# Designing a minibinder against an Aquimarina PAS domain-containing protein

The target is a PAS domain-containing protein from Aquimarina.

Target sequence: MKELRGYDEMMSGYYEKMSNHMLPLLSWEFYGEHHASLENFKDDLSALTKLTKNWMFEADYQNELIDKQSVIVVTSPSLEIVYASKNMKKMNGYDPKEVIGNSPKMFQGTNTCSVTSAKVRDAINNEKPFEVSILNYRKDNTTYKCLIKGYPVRDKKGKLVNYIAFEKAA

Starting binder: PSPEEKEVLLELYEEASEMKEDLEKELEELKELKKSGELKEKIAEYFINSTKIMIEIAEEMMEDIESRYNQ

Computed backbone of the complex, before any changes:
């Protein structure tokens, strides 16, 4: 395997020449972002298709993920996270694999308003939709306002099987 | 360019060529997903247009690398 030192030096020169016209290393960064975005979307759409097959709840998941840039979180009836869309990492710093099995309370912290948290808990206990803006914490402990639209999900037999949330940073 | 620089230019050209080939496969897959209805038209066109732009960029990179190699 060739040493990468000559690569770094040549890419510096390539950037200097391309700065008069275009930056080719930025183009490779865009390619990497494009590829990851498309693969994450295809993975999320496939997973959501399987997860939602017997649900009575309907949503335009393609539009949510791409146009609205919503992060999608699905829990069990006991509020254990069973799915999170891959765009979560850009919003809060967590990979979906890190959050599976946890409670969504993992995103709250010291400065999260307890009144708002109680509203969410009450809606969940009554199996009702909710929409809140709540102070959440990223993996690096910075805070952000998270707009959350949550819905109880029943299967085609009427049994509560999940909660789904559509989340955006404000 | 030095022999070491020519070696790196060849590696970069091969990488850009592989990137272009991958993008062309993605483009054809996206067109099929649009045709089958698995992707909604608006979403498919978003990715198709992005992919076409990336193919053009890869082609421009390959041309620039060739020019540098032949100096």
């Amino acid at each position: 395997m060739k040493e990468l030192r000559g690569y770094d030096e040549m890419m510096s020169g390539y950037y200097e020449k391309m700065s008069n016209h275009m930056l080719p290393l930025l183009s490779w960064e865009f390619y990497g972002e494009h590829h990851a975005s498309l693969e994450n979307f295809k993975d999320d759409l496939s997973a959501l298709t399987k997860l939602t097959k017997n649900w009575m709840f309907e949503a335009d998941y393609q539009n949510e993920l791409i146009d609205k840039q919503s992060v999608i979180v699905v829990t069990s009836p006991s509020l254990e996270i069973v799915y999170a869309s891959k765009n979560m990492k850009k919003m809060n710093g967590y990979d979906p694999k890190e959050v599976i099995g946890n409670s969504p309370k993992m995103f709250q912290g010291t400065n999260t308003c307890s009144v708002t948290s109680a509203k969410v808990r009450d809606a969940i206990n009554n199996e009702k939709p909710f929409e809140v803006s709540i102070l959440n914490y990223r993996k690096d402990n910075t805070t952000y306002k998270c707009l959350i639209k949550g819905y109880p999900v029943r299967d085609k037999k009427g049994k509560l099987v999940n909660y789904i949330a559509f989340e955006k940073a404000a | 360019p030095s022999p070491e620089e020519k070696e790196v230019l060849l590696e970069l050209y091969e990488e850009a060529s592989e990137m272009k080939e991958d993008l062309e496969k993605e483009l054809e897959e996206l067109k099929e997903l649009k045709k089958s209805g698995e992707l909604k038209e608006k979403i498919a066109e978003y990715f198709i247009n992005s992919t076409k732009i990336m193919i053009e960029i890869a082609e421009e990179m390959m041309e620039d690398i060739e020019s540098r190699y032949n100096q």

Nothing here is measured experimentally: the structures and binding effects are all computational predictions.

## Trial 1: Leu39Ile/Met54Leu

This trial examines Leu39Ile/Met54Leu, which enhances predicted binding over the starting design. In the binder's loop, Ile39 rests against target Phe41, as leucine did. On the second helix, Leu54 keeps methionine's contacts with target Phe30, Tyr31 and His34. Branched side chains may fit these aromatic surfaces more snugly, though neither swap is tested alone. Both carry forward into the reference, the best design so far and the basis for each new trial.

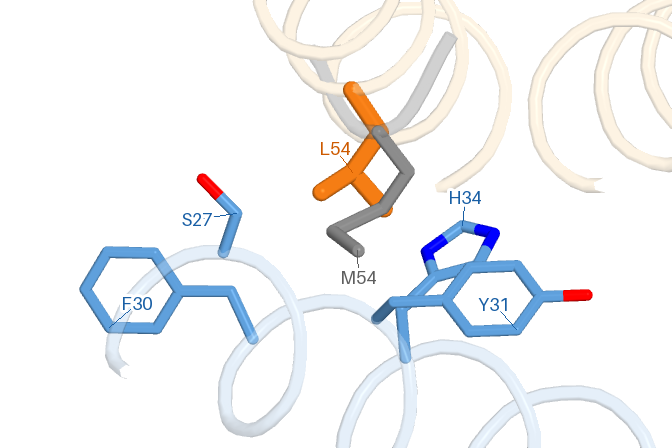
Met54Leu beside target Phe30, Tyr31 and His34, with the old side chain gray, the new one orange and target residues blue. Dashes in these pictures mark polar contacts in a single prediction; the text goes by what most predictions agree on, which may be fewer bonds.

## Trial 2: Val8Glu

By the model's reckoning, the Val8Glu variant binds about as well as the reference. Valine on the first helix lies against target Tyr14, whereas glutamate finds no lasting partner. The pose shifts, and other contacts come and go, perhaps offsetting one another. The reference stays.

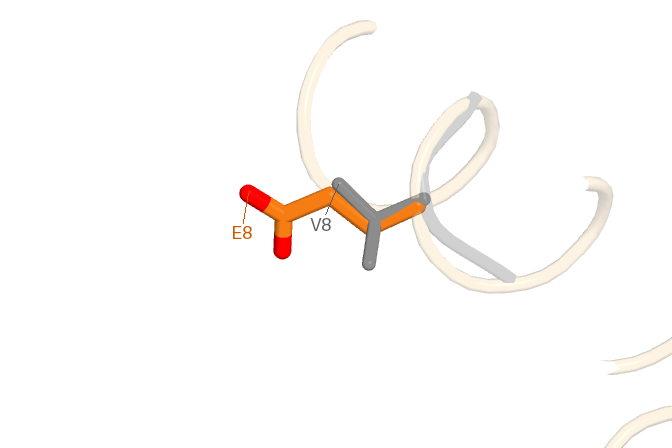
Val8Glu, with the old binder overlaid on the new pose and no target residue near enough to draw.

## Trial 3: Met19Phe/Lys40Ala/Ile65Asn

The computed binding call for Met19Phe/Lys40Ala/Ile65Asn is a loss. Phe19 keeps the first helix's contact with target Tyr31 and adds Tyr7 and Met10, while Asn65 only grazes target Tyr14. In the loop, Ala40 retains the backbone hydrogen bond to target Gln62 but gives up lysine's salt bridge to Asp60 and its packing against both. That is a plausible cost, though not an isolated one. All three swaps are dropped.

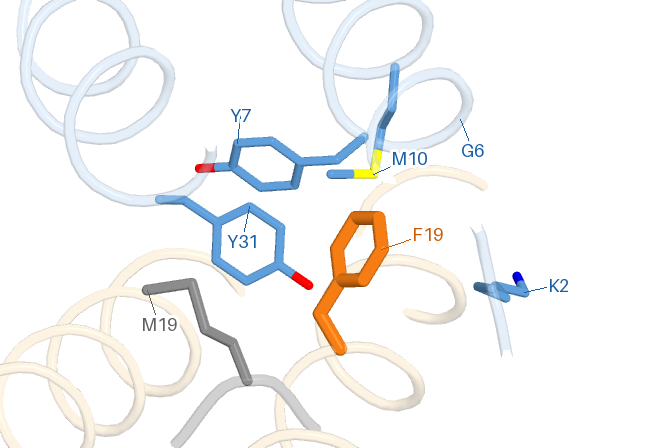
Met19Phe with target Tyr7, Met10 and Tyr31.

## Trial 4: Leu23Tyr/Glu26Phe

The Leu23Tyr/Glu26Phe variant's predicted grip is far looser than before. In the reference's first helix, Leu23 meets target Tyr31, and Glu26 hydrogen-bonds to target His34 and leans on Leu38. The variant cannot be placed reliably, so its contacts are unknown. Two large rings may crowd this face of the helix. Neither is kept.

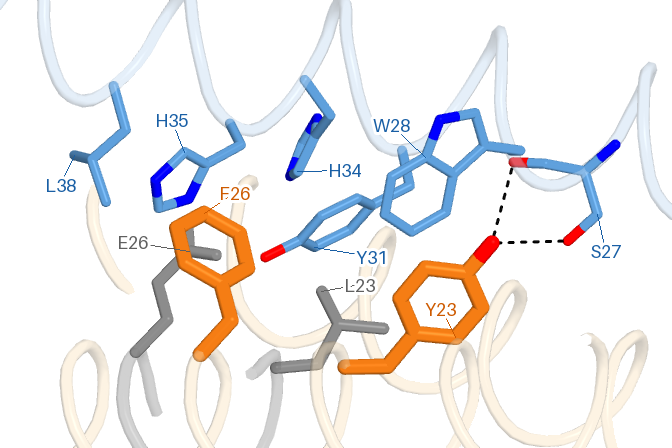
Leu23Tyr/Glu26Phe with target Tyr31, His34, His35 and Leu38.

## Trial 5: Glu4Asn/Glu29Lys/Lys40Arg

Next is Glu4Asn/Glu29Lys/Lys40Arg, which greatly diminishes predicted binding. Asn4 loses only a faint touch on target Tyr14. Glu29Lys removes the first helix's salt bridge to target Lys42 and puts a like charge in its place. Arg40 preserves the bridge to target Asp60 and the backbone bond to Gln62, but not lysine's packing. The charge reversal is a likely culprit, with position 40 possibly contributing. The set is discarded.

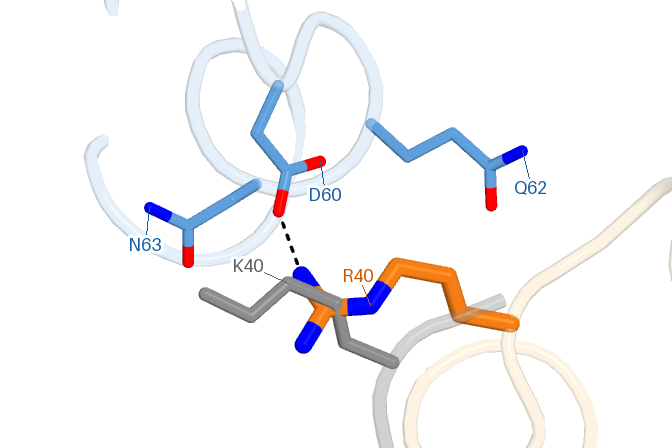
Lys40Arg with target Asp60, Gln62 and Asn63.

## Trial 6: Glu4Ser/Glu5Arg

The model rates Glu4Ser/Glu5Arg about as good a binder as the reference. Near the binder's N-terminus, Glu4 only brushes target Tyr14, and Glu5 has no regular partner. Neither replacement engages the target, which probably explains why even a charge reversal is tolerated. The reference is unchanged.

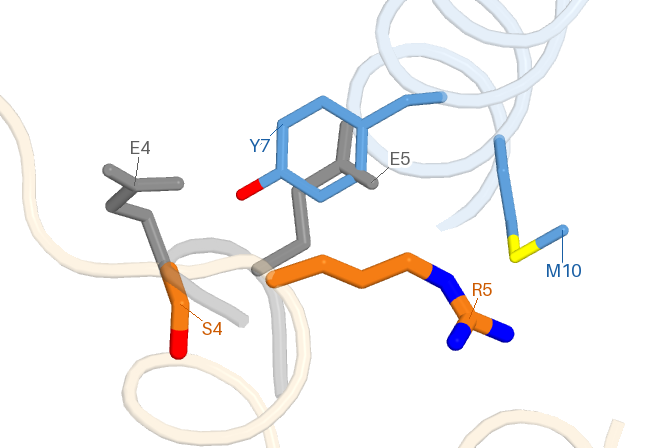
Glu4Ser/Glu5Arg with target Tyr7 and Met10, the old binder overlaid on the new pose.

## Trial 7: Leu23Gln/Leu54Gln

For Leu23Gln/Leu54Gln, the predicted effect on binding is a loss. Both glutamines still touch target Tyr31. Gln23 adds a hydrogen bond to target His34, and Gln54 adds one to the Tyr31 backbone. However, position 54 leaves target Phe30, the pose shifts, and binder Glu26 loses its bond to His34. The new bonds may not repay the cost of stripping water from polar amides on an aromatic patch. The leucines stay.

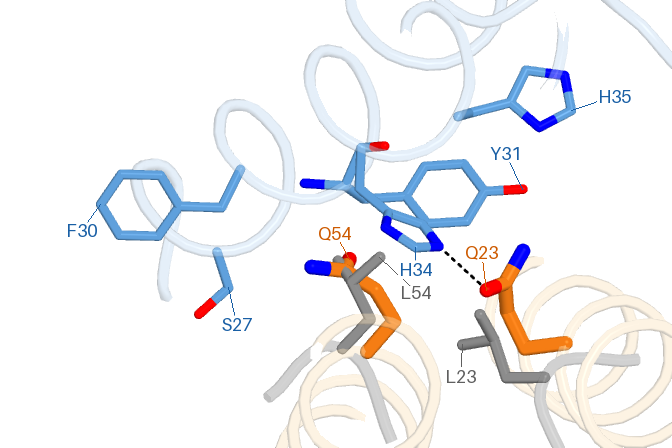
Leu23Gln/Leu54Gln with target Phe30, Tyr31 and His34.

## Trial 8: Glu15Gly

With Glu15Gly, the modelled grip is no tighter or looser than before. This first-helix position only skims target Trp28 with either residue, so the side chain appears to contribute little. The reference stands.

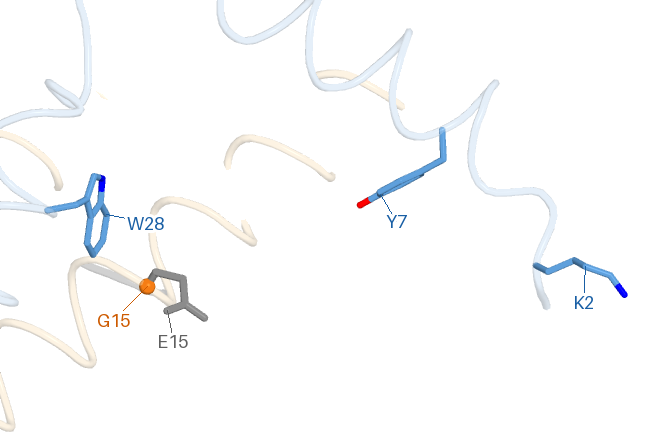
Glu15Gly with target Tyr7 and Trp28.

## Trial 9: Glu4Trp/Arg68Leu

Here Glu4Trp/Arg68Leu is examined, and predicted binding is essentially unaffected. Trp4 finds no stable contact despite its size. Near the binder's C-terminus, Leu68 settles against target Met18, where arginine only grazed Met18 and His21. That nonpolar pairing brings no net benefit, and neither swap is adopted.

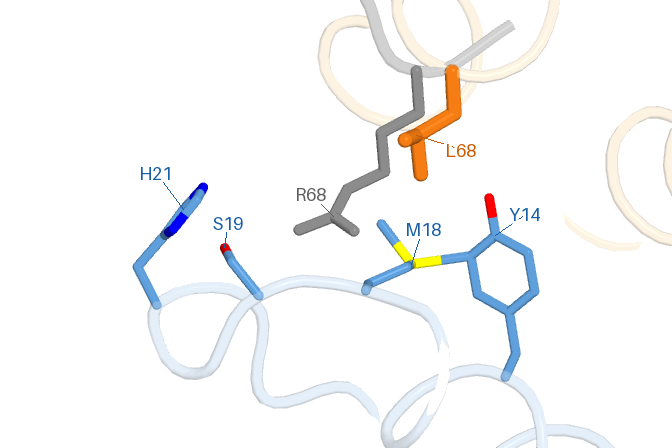
Arg68Leu with target Tyr14, Met18 and His21.

## Trial 10: Glu26Val/Glu29Asp

By the model's reckoning, Glu26Val/Glu29Asp is a weaker binder than the reference. Val26 cannot make glutamate's hydrogen bond to target His34 and only brushes His34, His35 and Leu38. Asp29 keeps the salt bridge to target Lys42, with a shorter reach. A nonpolar group beside the histidines or a less favorable bridge could be responsible. Both swaps are dropped.

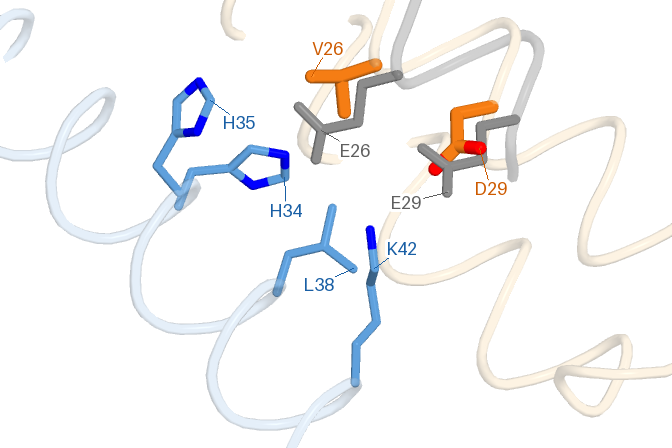
Glu26Val/Glu29Asp with target His34, His35, Leu38 and Lys42.

## Trial 11: Leu9Ala

The computed binding call for Leu9Ala is no change. Shortening this first-helix side chain removes its contact with target Met18, suggesting that the contact is peripheral. The reference keeps leucine.

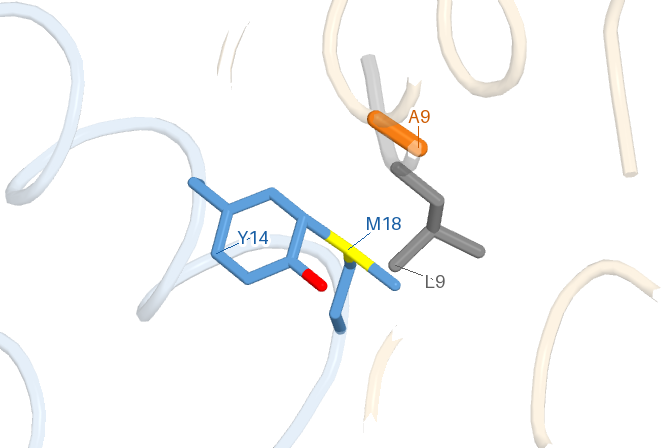
Leu9Ala with target Tyr14 and Met18.

## Trial 12: Ile65Leu

The Ile65Leu variant's predicted grip is much the same as before. Late in the second helix, leucine reaches target Tyr14, where isoleucine had no consistent partner. Binder Leu12 also gains Tyr14 while binder Val8 loses it, so these contacts seem interchangeable. The swap is not kept.

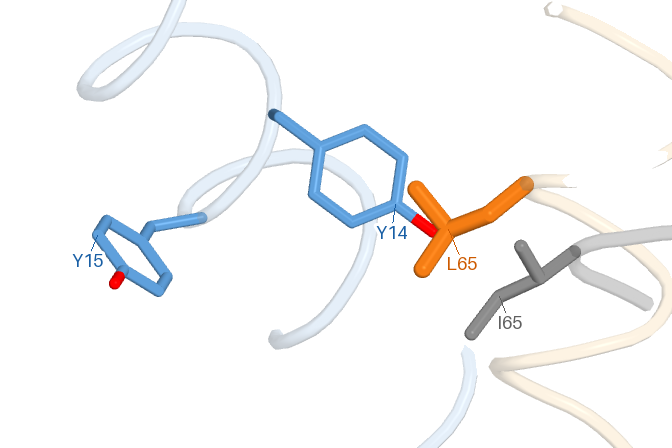
Ile65Leu with target Tyr14 and Tyr15.

## Trial 13: Ser50Lys

This trial examines Ser50Lys, which enhances predicted binding. Serine on the second helix hydrogen-bonds to target His34, whereas lysine hardly reaches it. Elsewhere, binder Asp22 gains a hydrogen bond to target Tyr31, and binder Val8 leaves Tyr14. The Asp22 bond also appears in trials 2 and 10 without a gain, so the contacts do not clearly explain the result. Lys50 joins the reference.

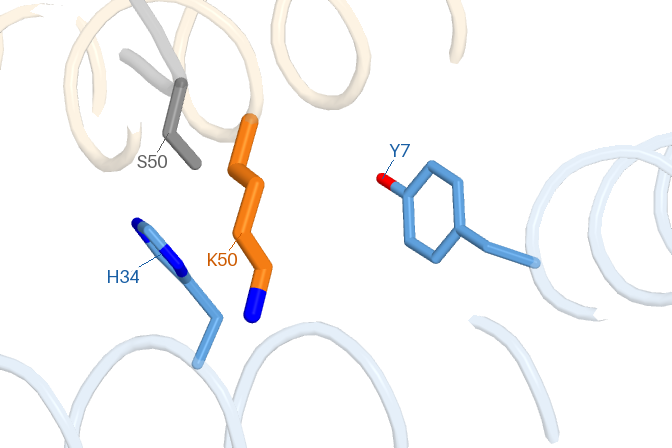
Ser50Lys with target Tyr7 and His34.

## Trial 14: Leu30Phe

The model makes Leu30Phe a far weaker binder than the reference. Both side chains lie against target Leu38 from the first helix. Binder Glu26 gains a hydrogen bond to target His35, while binder Asp22 loses its bond to Tyr31. These changes hardly account for so large a drop, but the rigid ring may be too bulky for the space. Leu30 stays.

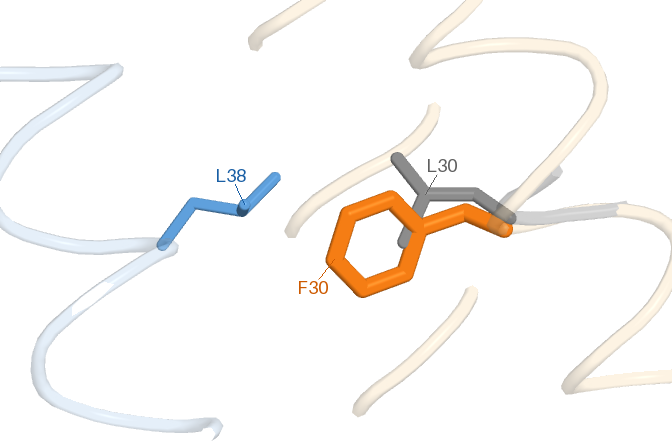
Leu30Phe with target Leu38, the old binder overlaid on the new pose.

## Trial 15: Glu15Gly/Glu26Thr/Glu38Val

The computed binding call for Glu15Gly/Glu26Thr/Glu38Val is a gain. Gly15 only skims target Trp28, which glutamate lies against in the current reference. Thr26 gives up the hydrogen bond to target His34 and just grazes Leu38. In the loop, Val38 retains the backbone bond to target Gln62.

No new contact explains the gain, although shedding three negative charges may help near the target's acidic residues. Glu15Gly alone was neutral in an earlier reference, which points tentatively to the other swaps. The Glu26 bond to His34 appears dispensable in this setting. All three swaps carry forward.

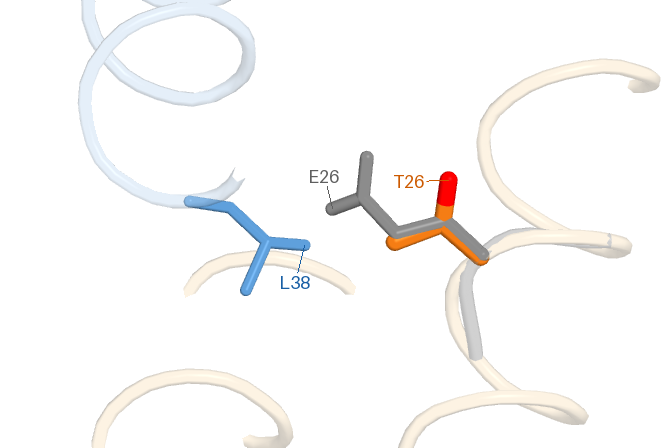
Glu26Thr with target Leu38, the old binder overlaid on the new pose.

## Trial 16: Lys52Glu/Ser67Ile

Lys52Glu/Ser67Ile leaves the modelled grip neither tighter nor looser. Neither second-helix position engages the target before or after, consistent with their tolerance of changed charge and polarity. The reference stands.

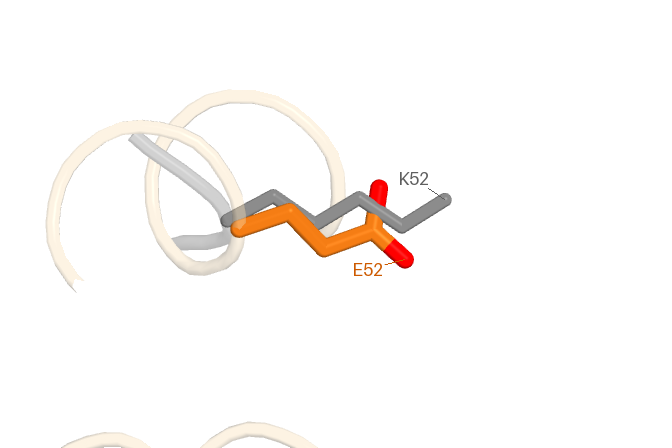
Lys52Glu, with no target residue near enough to draw.

## Trial 17: Glu4Val/Ile65Val

Here Glu4Val/Ile65Val is examined, and predicted binding is about the same. Val4 gains a contact with target Met10, while Val65 loses isoleucine's light touch on target Tyr15. Binder Leu12 also picks up target Met18. These contacts seem to matter little, and neither swap is adopted.

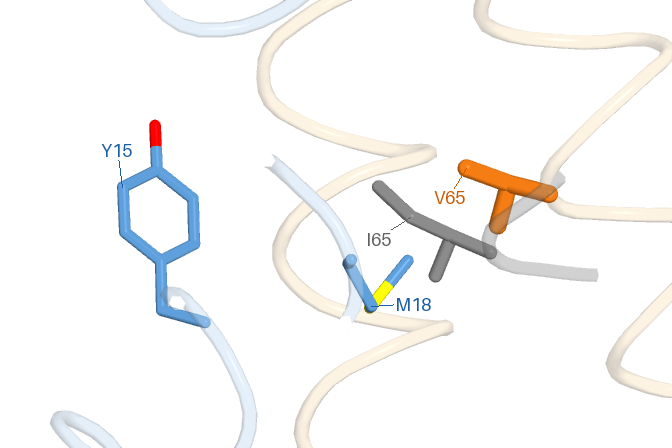
Ile65Val with target Tyr15 and Met18.

## The final design

The best design comes from trial 15 and carries Glu15Gly/Glu26Thr/Glu38Val/Leu39Ile/Ser50Lys/Met54Leu. It is predicted to bind far better than the start, with a confidently modelled interface.

Final binder: PSPEEKEVLLELYEGASEMKEDLEKTLEELKELKKSGVIKEKIAEYFINKTKILIEIAEEMMEDIESRYNQ

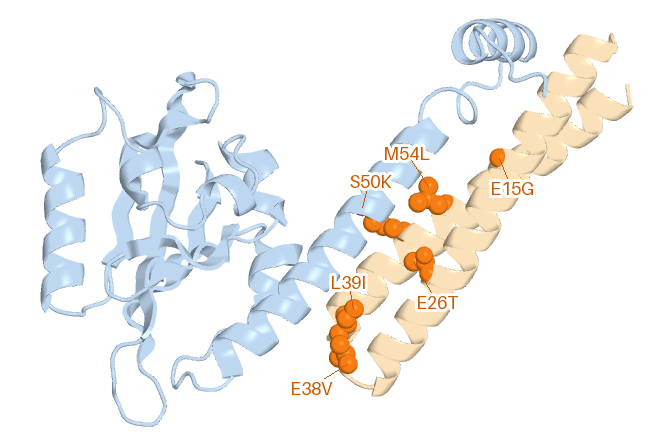
The final complex, with the target pale blue, the binder pale orange and side chains that differ from the start as orange spheres.

## What this target wants

The predictions favor nonpolar cover for two target patches. Binder Met19, Leu23, Leu54 and Met61 cover the aromatic surface formed by target Trp28, Phe30, Tyr31 and His34. Binder Leu30, Ile39, Ile43, Tyr46 and Phe47 cover target Leu38, Phe41 and Ile66. Leucine suits positions 23, 30 and 54. Several other residues in these groups were never varied, so their roles are inferred from structure alone.

Around these patches, the predictions favor keeping binder Glu29 opposite target Lys42, and binder Lys40 against target Asp60 and Gln62, though neither was changed alone. The binder's loop backbone at 38 and 40 hydrogen-bonds to Gln62, while binder Asp22 and Thr51 bond to target Tyr31 and His34, respectively. Lysine is preferred to serine at binder position 50, and small, polar threonine at 26 works as part of a combination.

The clearest thing to avoid is phenylalanine at binder position 30. Combinations with aromatics at 23 and 26, glutamines at 23 and 54, valine at 26 with aspartate at 29, or a positive charge at 29 are also disfavored. Swaps near the binder's ends, including those facing target Tyr14 and Met18, offer little predicted benefit.